Nanobody variants against a Sphingobacteriaceae plasmid stabilization protein

The target is a plasmid stabilization protein from Sphingobacteriaceae: MDYGLYFLDEVKSDIREAKDLYKTQKPGLEKRFAQEIKKSILKLQNHPKSYEIRYKNIRSVFTEVFPYAIHFFIDDKLKQVVIIAILHQSRNQNINQDR

The starting nanobody, numbered sequentially like the target: QVQLQESGGGLVQPGGSLRLSCIASGRNLDSYDLGWFRQVPGKERTFVSGISSSGRRTYYVNSVKGRFTISRDRAKNTVYLQMNSLKPEDTAVYYCAAENYLGEIDYWGQGTQVTVSS

A model of the two together, with the target as the first chain:
């Protein structure tokens, strides 16, 4: 019921790289990106099991404005949502195809 | 919410050593990278060192590489900063900080004074 969060080290790098890209495109865009990721993480943390399993035990949440998806699984033993990847939608194609 | 408690500061001669400790408590501790910033009066806080929640990745500002070592004990929720070969320019208030997955600092400790002086 009360899920913690855990981020693989690669995810923090994923976020940093995306923020750097958007900041280069337009200063301020990286802050909008970060805010959307934060909103999506809070939503999935509240009701993580309401999101469909798309590939093995992995669930996905698509951000509304930016072309990214948050991939995670639920560790019921630890009561944690484990965020494993935050990827551009072009890389999500393989996960959807391997259902 | 997270609380951070620093200890281990003090007065030391140039070339000496100190070990800072930061005990973390609260919810979602595993979601934070923990680290150290320092501040000289009249200036902004600057990054010193950080360690990922897994403990597998460590980060250092160039001026402390080879002299400072960060580590963590996840069972005790404690982060350590071993400071060797201390120089007068290391004199500052050292703050423990909790960095979220967006790279923002959500929580700060109260700070511990480190003074390097002959």
């Amino acid at each position: 019921m009360d899920y913690g969060l855990y981020f693989l080290d690669e995810v923090k790098s994923d976020i940093r790289e995306a923020k750097d890209l958007y900041k280069t495109q337009k200063p301020g865009l990286e802050k909008r990106f970060a805010q959307e990721i934060k909103k999506s993480i809070l939503k999935l943390q509240n009701h993580p099991k309401s999101y469909e399993i798309r590939y093995k035990n992995i669930r996905s949440v698509f951000t509304e404005v930016f072309p990214y998806a948050i991939h995670f699984f639920i560790d019921d033993k630890l009561k944690q949502v484990v965020i494993i990847a935050i990827l551009h939608q072009s890389r999500n194609q393989n996960i959807n195809q391997d259902r | 919410q997270v609380q951070l408690q620093e200890s281990g500061g003090g007065l030391v001669q140039p070339g000496g050593s100190l070990r800072l400790s930061c005990i973390a408590s609260g919810r979602n501790l595993d979601s934070y990278d923990l680290g150290w910033f320092r501040q000289v009066p009249g200036k902004e806080r600057t990054f010193v060192s950080g360690i990922s929640s897994s403990g597998r990745r460590t980060y250092y500002v160039n001026s402390v590489k080879g002299r400072f070592t960060i580590s963590r004990d996840r069972a005790k929720n404690t982060v350590y900063l071993q400071m060797n070969s201390l120089k007068p320019e290391d004199t500052a208030v050292y703050y423990c900080a909790a960095e979220n997955y967006l790279g923002e600092i959500d929580y700060w400790g109260q700070g511990t004074q480190v003074t390097v002086s002959s």

All structures here are computed, and each binding verdict comes from assessing a modelled interface, not from measurement.

1. D33E/S54A is expected to be a weaker binder than the starting design, which remains the parent. In CDR1, glutamate preserves the salt bridge that D33 makes with target K12. In CDR2, alanine gives up the hydrogen bond from S54 to target D9 and only grazes target Y6. The missing hydroxyl is a plausible cause, though the longer acid may also contribute.

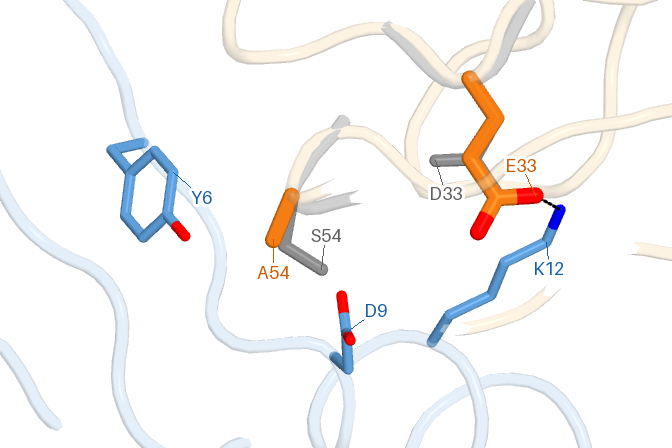
D33E/S54A near target Y6, D9 and K12, with old side chains gray, new ones orange and target residues blue. Throughout, dashed lines are the polar contacts of just the one model drawn; some don't hold up in repeat predictions, and the text doesn't count them.

2. S52N/Y101T is predicted to diminish binding sharply, and the variant cannot be placed reliably on the target. In the parent, S52 of CDR2 only brushes target D9, while Y101 of CDR3 lies against target F7, I15 and I41. Threonine probably cannot cover this hydrophobic patch as the ring does, although the two changes are not separated.

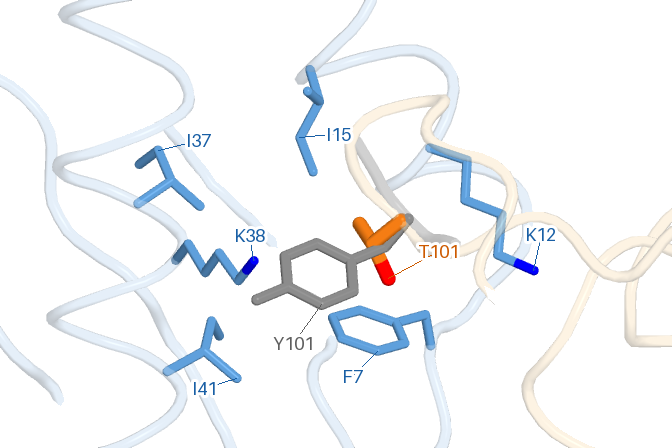
Y101T, with the variant overlaid on the parent's pose, beside target F7, K12, I15, I37, K38 and I41.

3. With R27T/Y101P, the nanobody is expected to be a much weaker binder, with no dependable docking arrangement. The changes remove both the CDR1 arginine that pairs with target D2 and the aromatic ring at 101. Proline also restricts the backbone and could reshape CDR3. Any of these effects might explain the result.

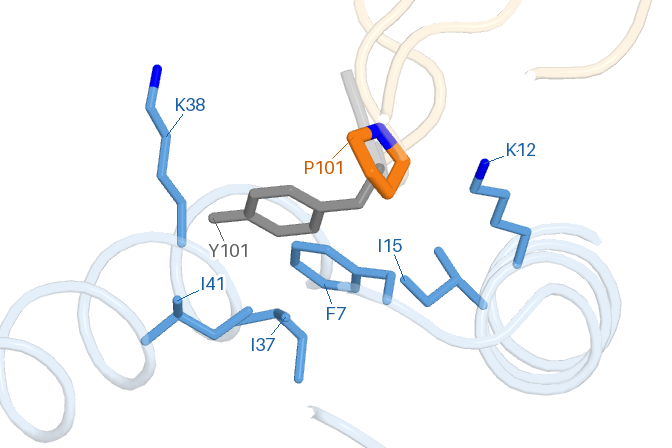
Y101P beside target F7, K12, I15, I37, K38 and I41.

4. S31A is predicted to boost binding and becomes the parent. S31 of CDR1 rests against L5 and F7 on a target strand. Alanine stays against L5 and adds a backbone-to-backbone hydrogen bond with it, while binder N28 comes into contact with target G4. A small nonpolar side chain appears to let the loop settle against the strand.

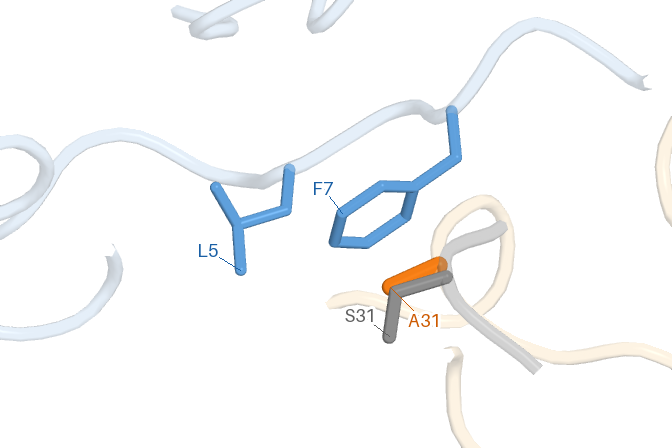
S31A with target L5 and F7.

5. The CDR2 pair S52H/S53V is expected to make a stronger binder. The serines only skim target D9 and Y6, respectively. H52 lies against target Y6, L8 and D9 and hydrogen-bonds to the backbone of F7 and D9, and V53 leans on Y6. The larger side chains seem to fill unused space, outweighing looser contact between binder D33 and target K12. Both changes are carried forward, their separate contributions unknown.

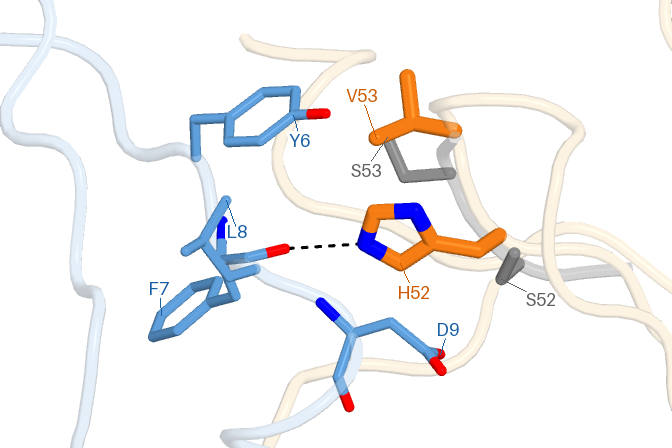
S52H/S53V with target Y6, F7, L8 and D9.

6. N28T/D30S in CDR1 is predicted to diminish binding. In the parent, N28 hydrogen-bonds to the backbone of target L5, and D30 to target Q80. T28 makes no lasting contact, but S30 bonds to both partners. Since these target groups remain engaged, the contacts do not readily explain the decline.

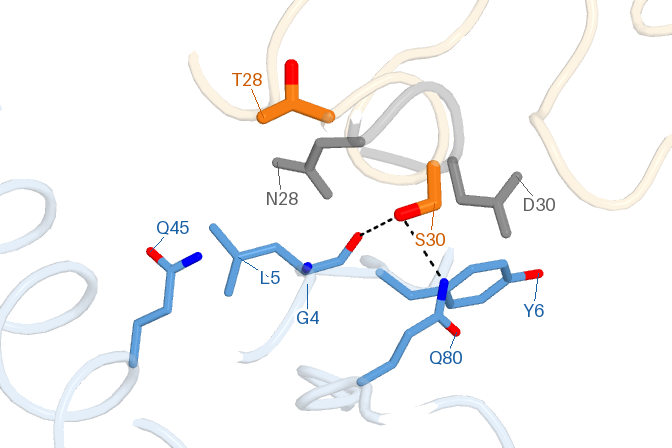
N28T/D30S near target G4, L5, Y6, Q45 and Q80.

7. L102Y is expected to give a far weaker binder, for which no reliable pose emerges. L102 of CDR3 sits among the helical target residues I15, A34 and K38, with its backbone hydrogen-bonded to target K19. This change stands alone, and a likely reading is that the long, rigid tyrosine does not fit the space leucine occupies.

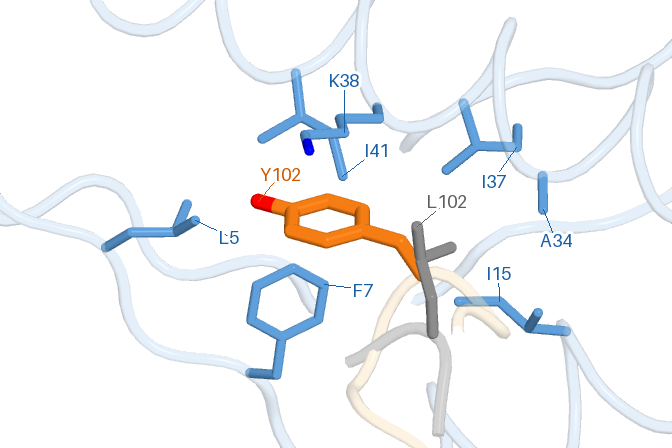
L102Y among target L5, F7, I15, A34, I37, K38 and I41.

8. A large drop in binding is predicted for S54Q. In this parent, S54 of CDR2 makes only glancing contact with target Y6. Glutamine presses against that ring, but binder H52 loses its own contact with it. The longer side chain may crowd its neighbor out, so the new contact is not a net gain.

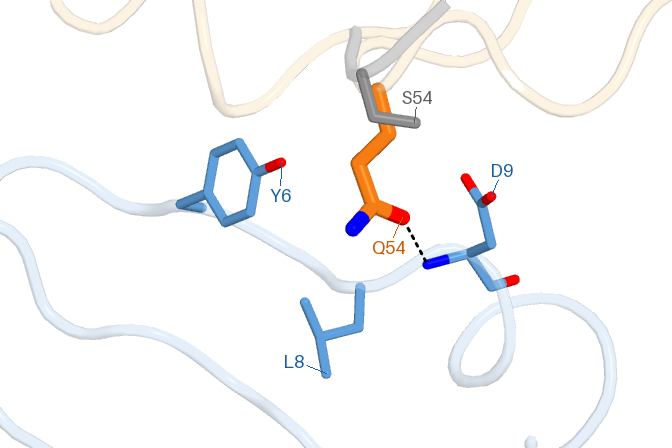
S54Q near target Y6, L8 and D9.

9. R56S/Y59K is predicted to boost binding, and both CDR2 changes pass into the parent. Neither original residue touches the target consistently, nor does S56. K59 lies near target R16, a pairing of like charges that would normally be unfavorable, and binder L102 loses contact with target A34. The contacts do not account for this gain.

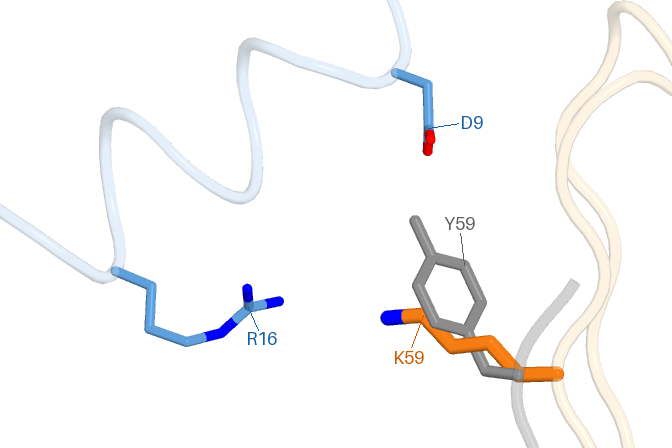
Y59K with target D9 and R16.

10. The N28R/H52N variant is expected to be a much weaker binder. R28 gives up the asparagine's hold on target G4 and L5 and merely brushes target Y3 and Q45. N52 hydrogen-bonds to target D9 but lacks the histidine's contact with Y6 and its bonds to the target backbone. Binder A31 also comes away from target L5 and F7. Although binder L102 gains contacts with target K19, A34 and I37, these apparently cannot make up for releasing the strand.

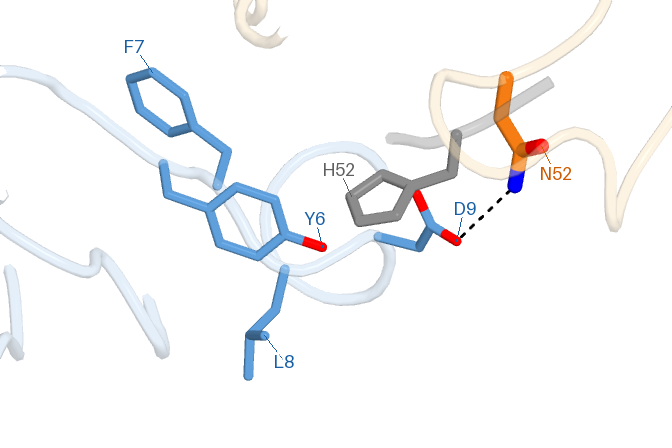
H52N with target Y6, F7, L8 and D9.

11. In CDR3, E99L/L102I is predicted to diminish binding. E99 forms a salt bridge with target K12, whereas L99 has no stable partner. I102 extends the leucine's contact with target I15 to K19, A34, I37 and K38, and binder Y101 and E104 also engage K38, the latter through a salt bridge. Losing a polar partner for K12 may cost more than this broader contact returns.

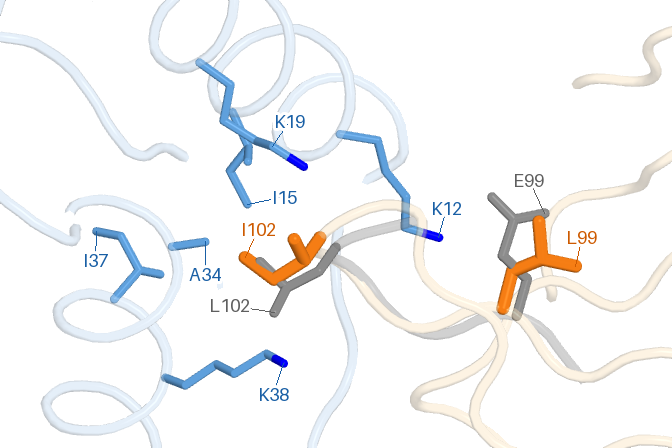
E99L/L102I with target K12, I15, K19, A34, I37 and K38.

12. D30E/A31R is expected to be a far weaker binder than the parent. E30 loses the aspartate's hydrogen bond to target Q80. R31 still touches target L5, but the alanine's backbone bond to L5 and contact with F7 are gone, as is the bond from binder N28 to L5. The longer side chains probably push CDR1 off the strand, and renewed contacts between binder L102 and the target helices again fail to compensate.

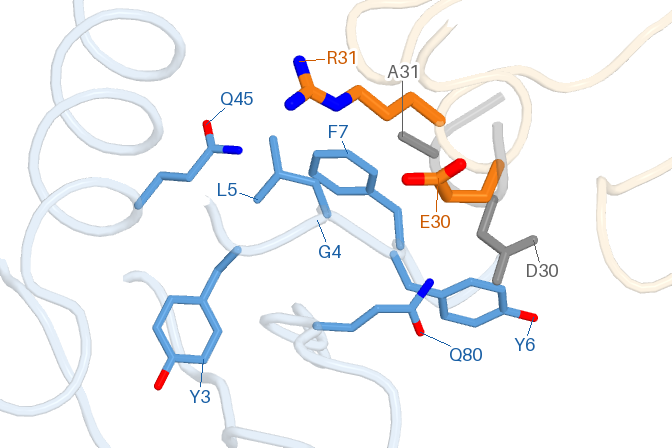
D30E/A31R near target Y3, G4, L5, Y6, F7, Q45 and Q80.

13. S54D/Y101G is predicted to diminish binding greatly, leaving the nanobody without a credible placement. Glycine offers no side chain to the patch of target F7, I15 and I41 that Y101 covers. Aspartate replaces a serine that grazes target Y6 and could bring negative charge close to target D9. Position 54 has already proved sensitive by itself, so the tyrosine's removal cannot take all the blame.

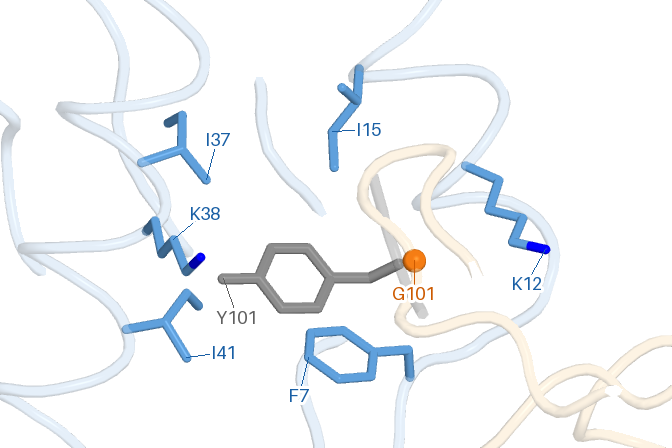
Y101G, with the variant overlaid on the parent's pose, beside target F7, K12, I15, I37, K38 and I41.

14. E99Q/L102Q is predicted to leave binding about the same, and the parent is retained. Q99 trades the salt bridge with target K12 for a hydrogen bond. Q102 keeps the leucine's contact with target I15, reaches target A34 and bonds to its backbone, while binder H52 loses its bond to the backbone of target D9. Neutral amides appear acceptable at both positions, though gains and losses may be cancelling.

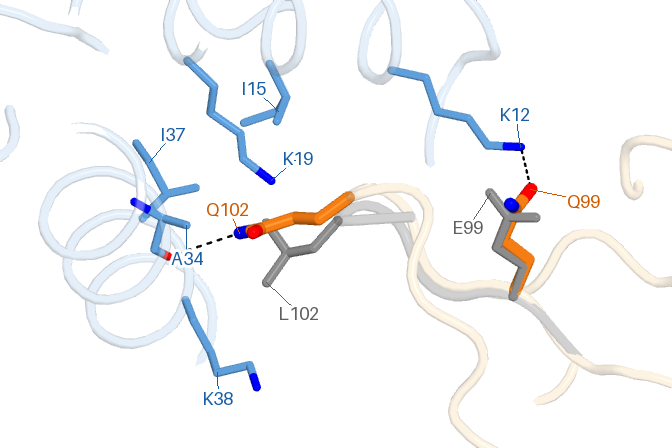
E99Q/L102Q with target K12, I15, K19, A34, I37 and K38.

15. N28S/L102D is expected to produce a much weaker binder whose position on the target is unresolved. Serine may be too short to keep the contacts of N28 with target G4 and L5. Aspartate puts a charge where L102 meets hydrophobic target I15. Given that the variant with Q102 holds its ground, charge or short reach is a likelier problem there than polarity itself.

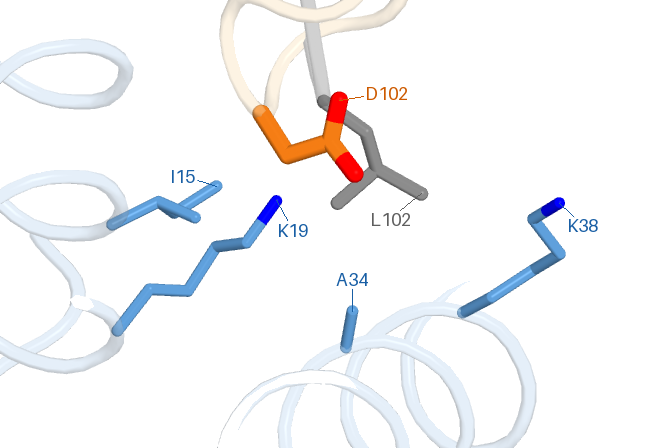
L102D near target I15, K19, A34 and K38.

16. D30N/D33I is predicted to diminish binding severely, and no trustworthy complex emerges. In the parent, D30 hydrogen-bonds to target Q80, and D33 forms a salt bridge with target K12 despite lying near the like-charged target D9. Asparagine could still hydrogen-bond, but isoleucine cannot pair with lysine. That makes D33I the likelier cause, though neither change is tested alone.

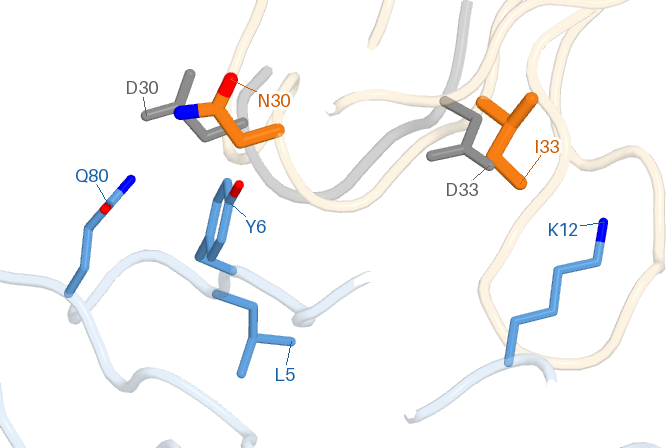
D30N/D33I near target L5, Y6, K12 and Q80.

The best design overall is variant 9, which carries S31A/S52H/S53V/R56S/Y59K. It is expected to be a much stronger binder than the starting nanobody, and its interface is predicted with confidence.

Its sequence is: QVQLQESGGGLVQPGGSLRLSCIASGRNLDAYDLGWFRQVPGKERTFVSGIHVSGSRTKYVNSVKGRFTISRDRAKNTVYLQMNSLKPEDTAVYYCAAENYLGEIDYWGQGTQVTVSS

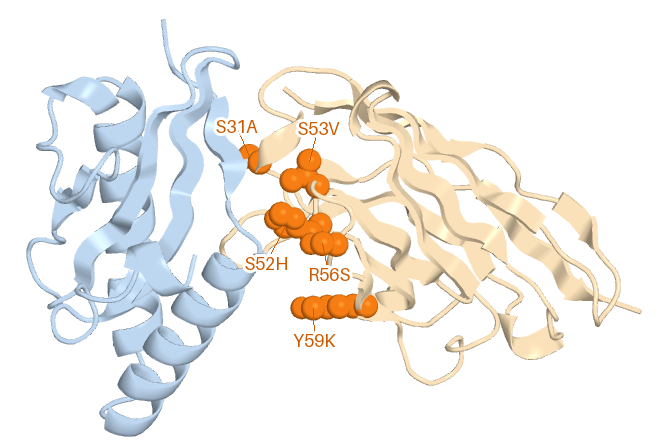
The whole final complex, with the target pale blue, the binder pale orange and side chains that differ from the start as orange spheres.

The predictions favor a binder that fits closely along the target strand from G4 to F7. In CDR1, that means a small residue at 31, with alanine preferred to serine, and N28 and D30 placed to hydrogen-bond to the target's L5 backbone and Q80. In CDR2, H52 and V53 together cover target Y6, with the histidine also bonding to the target backbone. Position 54 is best left as serine, and binder R57 pairs with target D9. S56 and K59 are favored as a pair, for reasons that remain unclear.

On the helical side, the models favor the aromatic Y101 over target F7, I15 and I41. Every variant lacking it fares far worse, although each carries a second change. Position 102 suits a medium-sized, uncharged side chain against target I15, either leucine or, in the company of Q99, glutamine. Target K12 is best served by an acid at binder position 33 and an acid or amide at 99.

The predictions argue against tyrosine at 102 and glutamine at 54, each costly by itself. Paired changes also caution against long side chains at 28, 30 and 31, aspartate at 102, and hydrophobic replacements for the partners of K12. Extra contact with the target helices does not rescue any variant that loses its hold on the strand.